Shaping a nanobody against a UPF0033 domain

A proline, set in a loop between a cysteine and the start of a helix, is the landmark of this site on a UPF0033 domain-containing protein from Candidatus Marsarchaeota. The binder is a nanobody of 121 residues.

Target sequence: MDFGYQLKLERILDVTGKFCPEPVLRVMQAMESLKKGDLLVVLADDPAAERDLVEWAKRKNYKVVSLEKTGRTIKVVIEKAQ

Starting nanobody: QVQLVESGGGLVQAGGSLRLSCAASGFTFPILFMRWYRQAPGKEREWVAAIEVDDGYPYYADSVKGRFTISRDNAKNTVYLQMNSLKPEDTAVYYCNVIVKVSSDDLYDYWGQGTQVTVSA

This is the structural model for those sequences.
């Protein structure tokens, strides 16, 4: 009986201090190194980053698992669904 | 040989329009983003607009939203910047930039030589 599970990696990417379109570019680069099912935790503080990252994830058929906002800092957790 | 060739710059009166072009050639790696930056005399270079190559999704700096439109020719690696309602503060050298994927972990960017845009009052 084979193990039917795979450990899922959670990678943290800090793009605070970066402004559009740099947060999306850095997330795109990070996703290239992840496997299906892995999680990317993105920290950003560009006012546009919440909309840009959520819309980007939808366009790429990734899943936004959670979104937290504390002051200007946004934490977006994105699952690499494909 | 990799080349980025900007064109379309010039002198224009405030309120006028210009269309910049940037043709990318000689790239053997996939281009992910095509971008425009600008640099005015005595200032740091600033980002203006970007477009994702795969789906054509545009991004704009707040200072140009509603006035500038980035687009690209799907059949060629050419990006355009349509600049409307130009203001003297848009005066700058405009640079084309492309981001290529060299490997899953490596991105490289390339810069053009720039094209001068001068907006007179």
């Amino acid at each position: 009986m084979d193990f039917g599970y795979q450990l899922k990696l959670e990678r943290i990417l800090d793009v605070t201090g970066k402004f559009c379109p740099e947060p999306v570019l850095r997330v795109m680069q990070a996703m290239e190194s992840l496997k299906k099912g892995d999680l990317l935790v993105v920290l950003a503080d560009d006012p546009a980053a919440e909309r840009d990252l959520v819309e980007w994830a939808k366009r790429k058929n990734y899943k936004v698992v959670s979104l937290e906002k504390t002051g200007r800092t946004i934490k977006v957790v994105i699952e690499k669904a494909q | 040989q990799v080349q980025l060739v900007e064109s379309g710059g010039g002198l224009v009166q405030a309120g006028g329009s210009l269309r910049l072009s940037c043709a990318a050639s000689g790239f053997t790696f996939p281009i992910l983003f095509m971008r425009w930056y600008r640099q005015a005399p005595g200032k740091e270079r600033e980002w203006v607009a970007a477009i994702e190559v795969d789906d054509g999704y545009p991004y704009y700096a707040d200072s140009v939203k509603g006035r500038f439109t980035i687009s690209r020719d799907n059949a060629k690696n050419t990006v355009y910047l349509q600049m409307n309602s130009l203001k003297p503060e848009d005066t700058a050298v405009y640079y084309c930039n492309v981001i290529v994927k060299v490997s899953s972990d490596d991105l490289y960017d390339y810069w053009g030589q720039g094209t001068q845009v001068t907006v007179s009052a």

Residues are numbered sequentially along each chain, with no antibody numbering scheme. All structures and binding effects here come from calculation, and none from experiment.

The proline is the target's P21. At the start, the binder's framework W47 and CDR2 residues A50 and Y59 rest on it. CDR1 lies against the target's L25 and M28, CDR2 faces its R59 and K60, and CDR3 reaches its Q29 and E32. Each candidate is made from the working design, the best so far, and compared with it.

Candidate 1. Y57->F is predicted to be harmless. In CDR2, the tyrosine lies against the target's R59 and hydrogen-bonds to its E55. Phenylalanine lacks the hydroxyl for that bond but keeps the contact with R59, so the bond seems to add little. With no gain, the working design stays as it is.

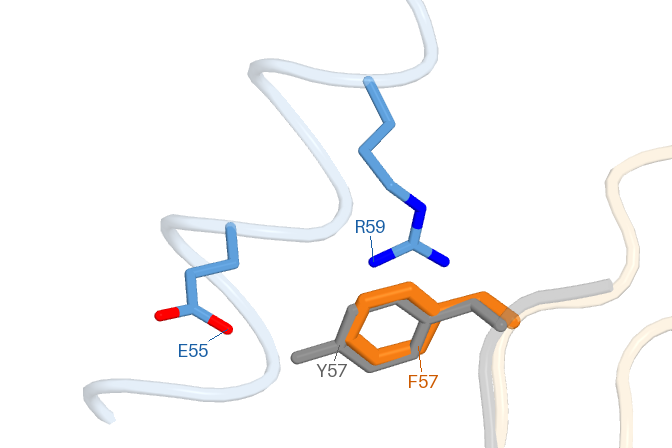
Y57->F near the target's E55 and R59, with the old side chain in gray, the new in orange and target residues in blue. Dashes in these pictures mark polar contacts in a single prediction; only those that persist from model to model count as bonds in the text.

Candidate 2. F33->L + Y57->Q is predicted to be very harmful. F33, in CDR1, covers the target's L25 and M28, while Y57 meets its E55 and R59. Both rings go at once, and no reliable binding pose emerges. Lost nonpolar surface is a plausible cause, but neither mutation can be singled out.

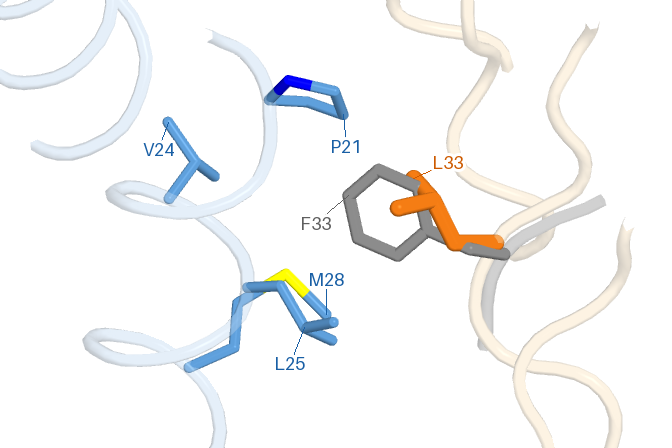
F33->L beside the target's P21, V24, L25 and M28.

Candidate 3. D55->N, on its own, is predicted to be severely harmful. This CDR2 aspartate forms salt bridges with the target's R59 and K60. Asparagine has nearly the same shape but no charge, and the complex can no longer be modelled with confidence. The negative charge is probably what this basic patch needs.

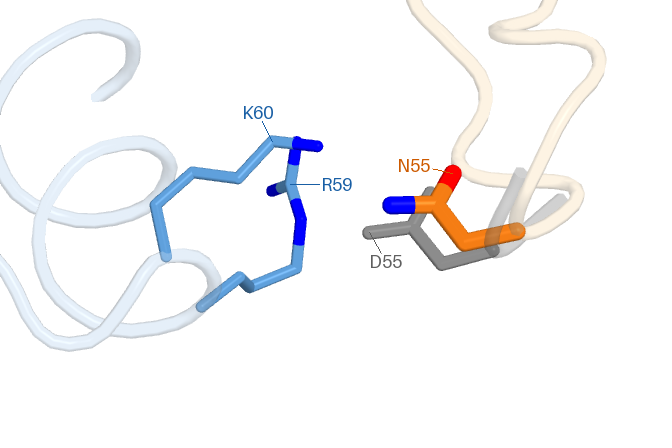
D55->N facing the target's R59 and K60.

Candidate 4. For I99->R + D105->F, the prediction is strongly harmful. Both sit in CDR3, where I99 grazes the target's L25 and D105 makes a backbone hydrogen bond to its Q29. The candidate has no dependable pose. A long, charged arginine may suit the neighborhood of L25 poorly, though the phenylalanine could also be responsible.

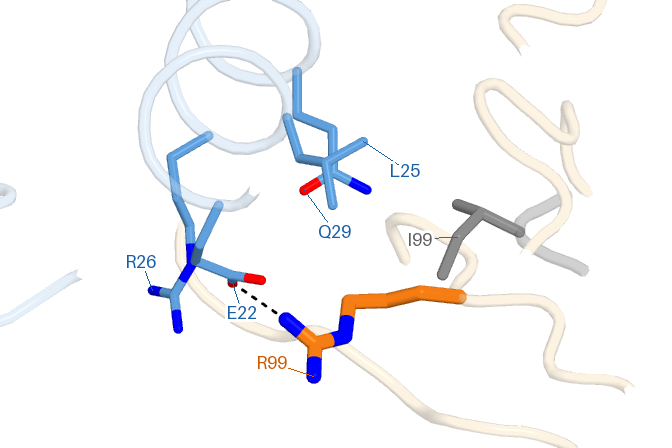
I99->R among the target's E22, L25, R26 and Q29.

Candidate 5. A50->Y + L107->Y is also predicted to be very harmful. The small A50 sits against the target's P21, and L107 of CDR3 lies on its L25 and Q29. Tyrosine adds bulk at places already in contact, so crowding at either might explain why the pose becomes uncertain.

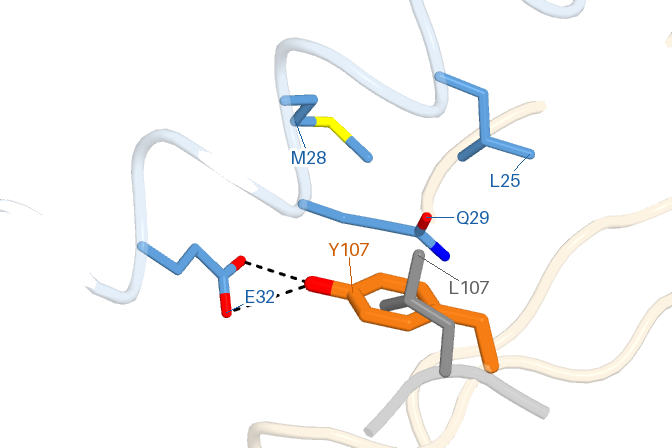
L107->Y near the target's L25, M28, Q29 and E32.

Candidate 6. D55->Q + S104->K comes out as highly harmful in the prediction. D55 again gives up the charge that pairs with the target's R59 and K60, while S104, a CDR3 residue touching the target's E32, becomes long and basic. No convincing pose results. Given candidate 3, neutralizing position 55 may be enough, so we learn little about the lysine.

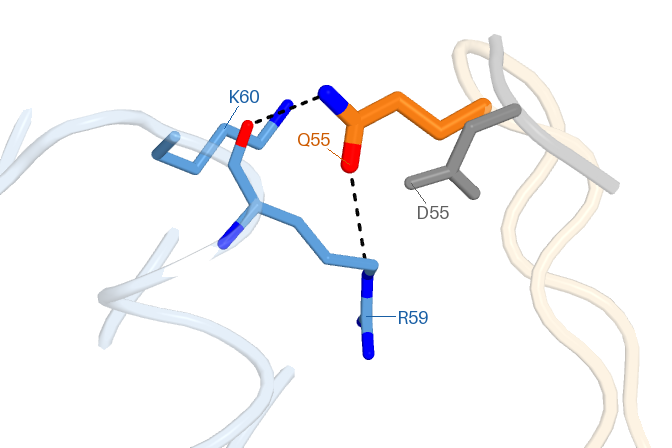
D55->Q opposite the target's R59 and K60.

Candidate 7. R35->F + Y59->V is predicted to be very harmful. R35, in CDR1, only brushes the target's E22 and L25. The binder's Y59 spreads over the target's C20, P21, V24 and D52 and hydrogen-bonds to its R59. A short valine could hardly span that surface, but with both mutations present and no trustworthy pose, the cause stays open.

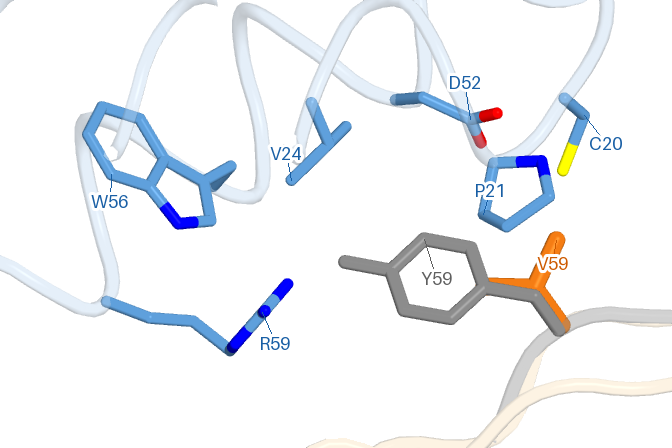
Y59->V, laid onto the earlier design's pose, with the target's C20, P21, V24, D52 and R59.

Candidate 8. With F33->P + E52->K, the predicted effect is severely harmful. Proline removes the ring that covers the target's L25 and M28, and it constrains the backbone. Lysine puts a positive charge where the binder's E52 pairs with the target's R59 and K60. Either could account for the lack of a credible pose.

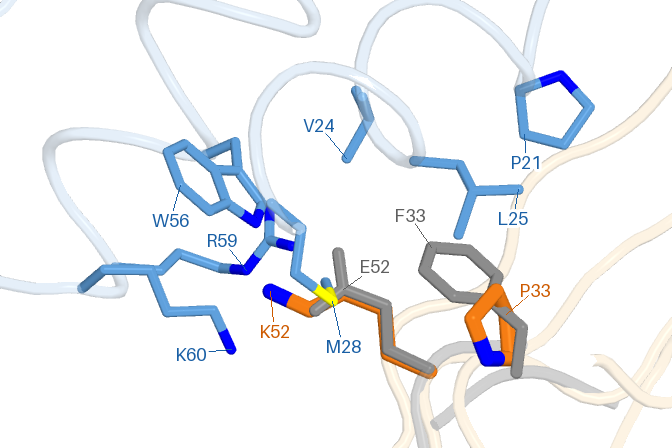
F33->P + E52->K, laid onto the earlier design's pose, with the target's L25, M28, R59 and K60.

Candidate 9. R35->Y alone is predicted to be very harmful. The arginine's light contact with the target's E22 and L25 does little to explain why the pose becomes unreliable. Perhaps a positive charge near E22 matters, or a rigid ring does not fit. The aromatic at position 35 may therefore have been enough to spoil candidate 7.

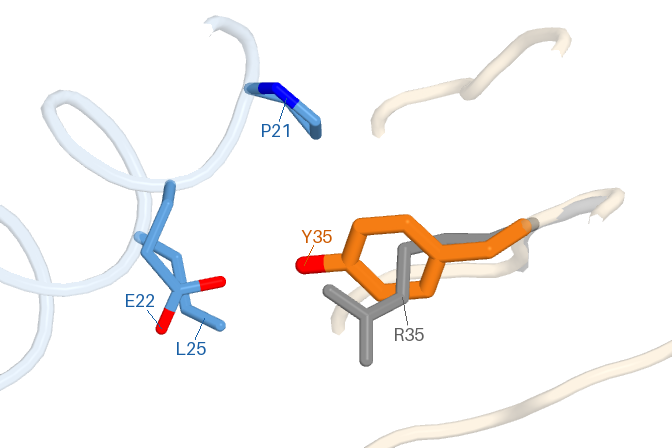
R35->Y, laid onto the earlier design's pose, near the target's P21, E22 and L25.

Candidate 10. D54->Y + Y59->V is predicted to be strongly harmful. The first mutation removes a CDR2 acid that pairs with the target's K60, and the second shortens the side chain lying across its C20, P21, V24 and D52. The binder cannot be placed with confidence, and the two effects cannot be separated.

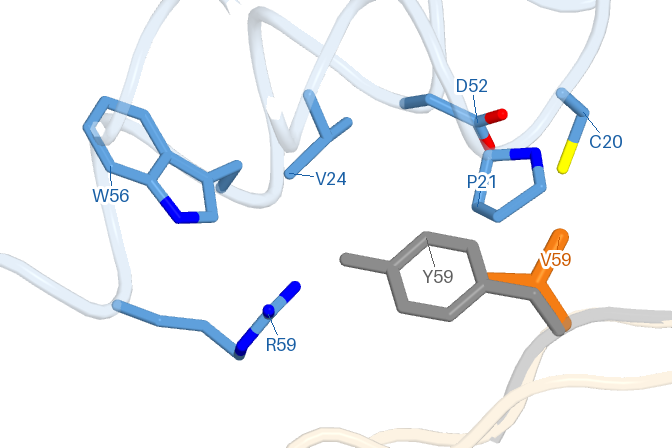
Y59->V, laid onto the earlier design's pose, beside the target's C20, P21, V24 and D52.

Candidate 11. K101->L is predicted to be helpful. This CDR3 lysine touches the target's E32 and forms a salt bridge with it. Leucine gives up the bridge but lies against both Q29 and E32. In CDR1, meanwhile, L32 gains contact with the target's L25, and F33 with its P21 and V24. Closer packing apparently outweighs the ion pair, and this becomes the working design.

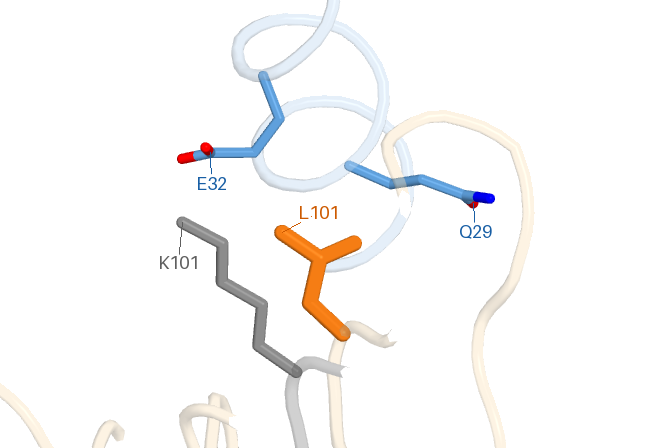
K101->L against the target's Q29 and E32.

Candidate 12. L32->Y + Y59->I is predicted to be very harmful. The binder's L32 fits against the target's L25 and M28, where tyrosine may be too large. Isoleucine at 59 lacks the reach and hydrogen bonding of the tyrosine it replaces. No reliable pose is found, as with valine there, though neither branched residue is tested alone.

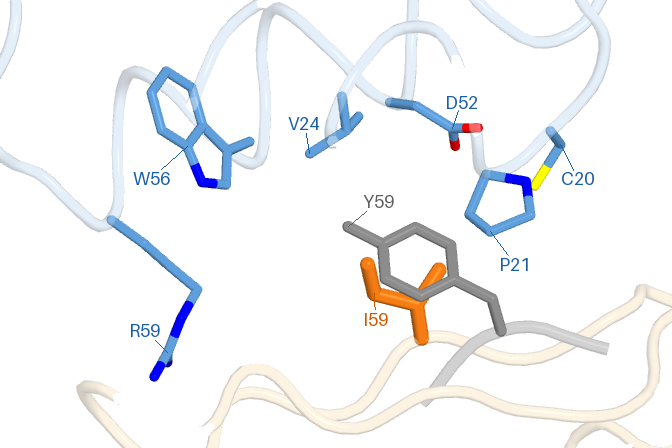
Y59->I near the target's C20, P21, V24, D52 and R59.

Candidate 13. Y57->F, now in the design carrying L101, is again predicted to be harmless. Here the tyrosine already lacks its bond to the target's E55, and either ring simply leans on the target's R59. The hydroxyl looks dispensable, but removing it gains nothing, so Y57 stays.

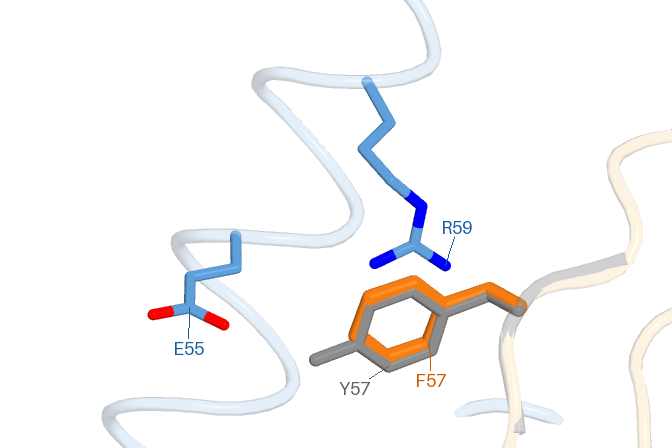
Y57->F alongside the target's E55 and R59.

Candidate 14. The prediction for F33->M + D105->E is helpful. Methionine keeps the ring's contacts with the target's P21, V24 and L25 but leaves M28, which the binder's E52 now touches. Either acid at 105 only skims the target's Q29. A flexible side chain may settle better on this nonpolar patch, although its effect is not isolated. Both mutations enter the working design.

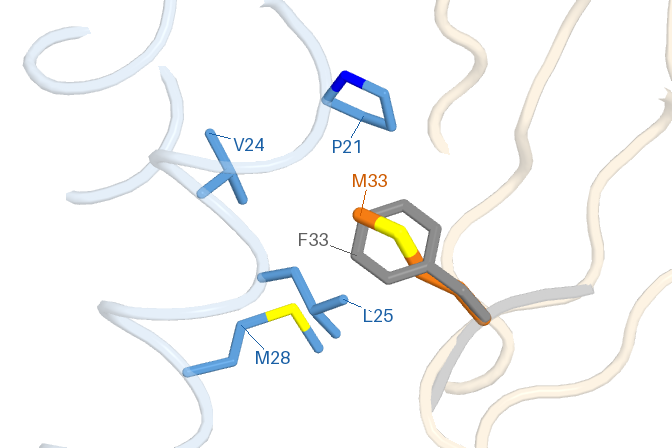
F33->M over the target's P21, V24, L25 and M28.

Candidate 15. I99->A + D106->Y is predicted to be helpful as well. In CDR3, position 99 rests on the target's L25 both before and after, and position 106 stays in marginal contact with its Q29. These unchanged contacts do not explain the gain. Both mutations are carried forward, with the credit undivided.

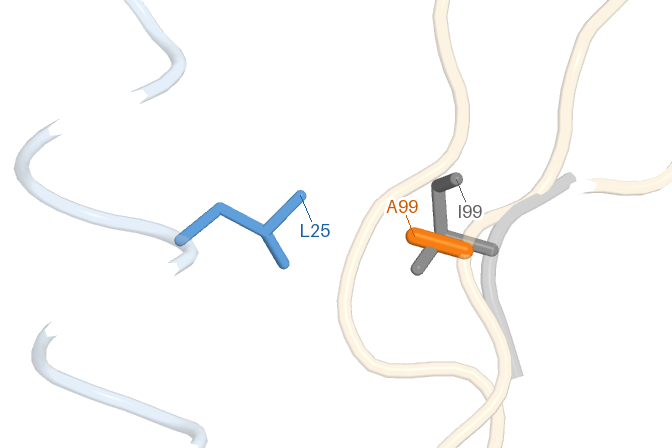
I99->A next to the target's L25.

Candidate 16. Y57->V + L107->F is predicted to be very harmful. Valine still touches the target's R59, and phenylalanine meets the same L25, R26 and Q29 as the leucine. Elsewhere, however, the binder's E52 loses its salt bridge to the target's K60. One mutation or both may shift the fit, but the contacts only partly explain so large a drop.

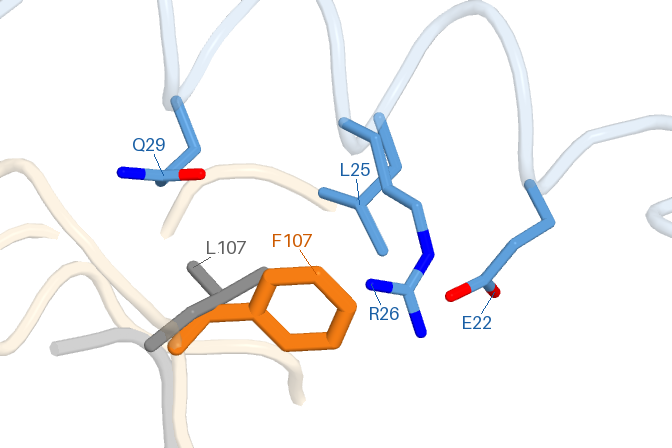
L107->F beside the target's E22, L25, R26 and Q29.

Candidate 17. Y59->R is predicted to be harmless. Arginine gives up the tyrosine's contacts with the target's C20 and V24 and its hydrogen bond to the target's R59. It forms a salt bridge with the target's D52, at the price of a like charge near that R59. Around it, the binder's L32 reaches Q29, R35 reaches P21 and E52 hydrogen-bonds to W56, while M33 leaves V24. Gains and losses seem to cancel, and Y59 is retained.

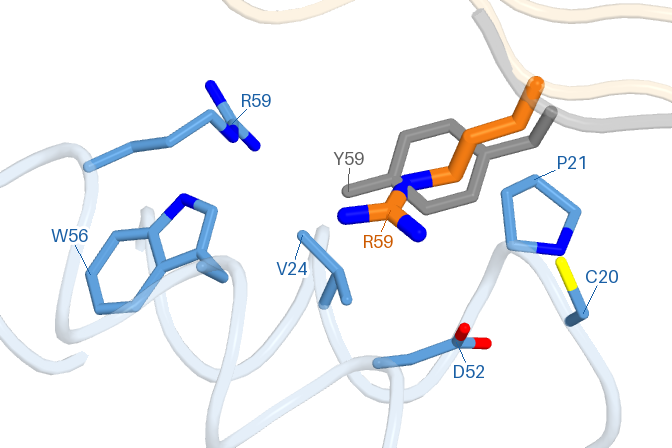
Y59->R among the target's C20, V24, D52, W56 and R59.

Candidate 18. R35->K + Y57->Q is harmless, according to the prediction. In the working design, R35 now forms a salt bridge with the target's E22, and lysine preserves it, which supports a role for the charge. Glutamine still lies against the target's R59, so position 57 needs no ring here. That hints at F33->L as the trouble in candidate 2, albeit in a different background. Neither mutation is adopted.

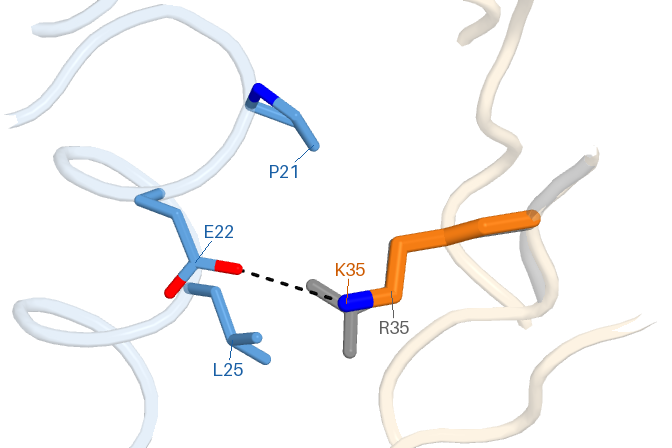
R35->K near the target's P21, E22 and L25.

Candidate 19. M33->F + E105->G is predicted to be harmful. The ring regains the target's M28, and glycine makes a backbone hydrogen bond to its Q29, where the glutamate only grazes Q29 and S33. Yet the binder's S104 comes away from the target's E32 and S33. Glycine may loosen CDR3, or methionine may fit better at 33; the pair cannot tell us which. The working design is unchanged.

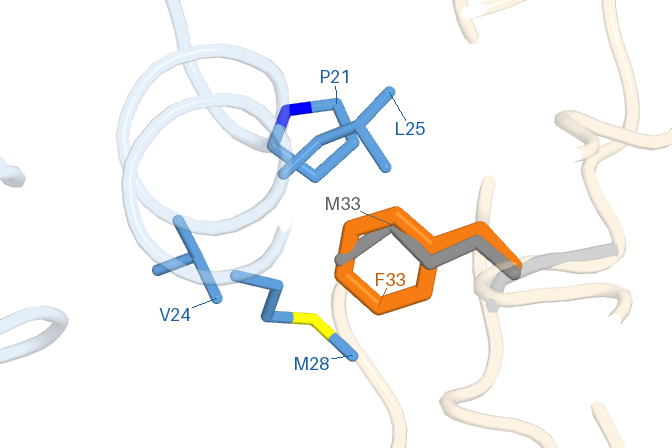
M33->F against the target's P21, V24, L25 and M28.

The best design overall is candidate 15, which carries F33->M + I99->A + K101->L + D105->E + D106->Y. It is predicted to be a large improvement on the start, and its interface is modelled with confidence.

Final nanobody: QVQLVESGGGLVQAGGSLRLSCAASGFTFPILMMRWYRQAPGKEREWVAAIEVDDGYPYYADSVKGRFTISRDNAKNTVYLQMNSLKPEDTAVYYCNVAVLVSSEYLYDYWGQGTQVTVSA

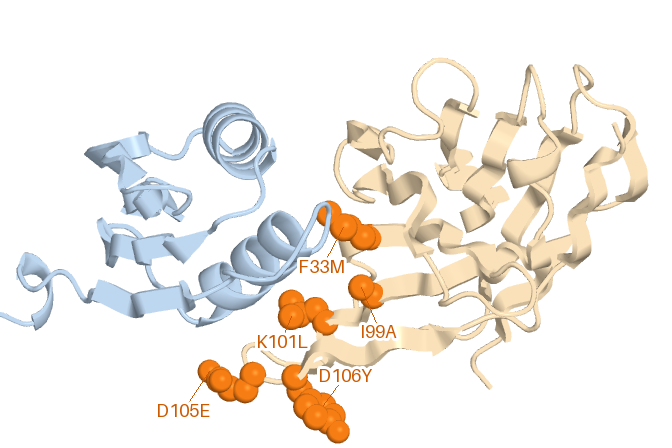
The final complex, with the target in pale blue, the binder in pale orange and the side chains that differ from the start as orange spheres.

For this target, the predictions favor nonpolar packing flanked by matched charges. The target's C20, P21, V24, L25 and M28 are covered by the binder's L32, M33, W47, A50, Y59 and A99. Its R59 and K60 call for acids at binder positions 52, 54 and 55, with the clearest evidence at 55. Near its E22, position 35 favors arginine or lysine. Along its R26, Q29, E32 and S33, the favored CDR3 presents L101, S104 and L107, with leucine preferred at 101 even over a salt bridge. Position 59 appears to need a long side chain with a polar tip, tyrosine or arginine, while 57 accepts tyrosine, phenylalanine or glutamine.

The predictions argue most directly against neutralizing position 55 or placing an aromatic ring at 35. With less certainty, because these mutations come only in pairs, they also disfavor losing the acids at 52 and 54, short branched residues at 57 and 59, leucine or proline at 33, and added bulk at 32, 50, 99 and 107.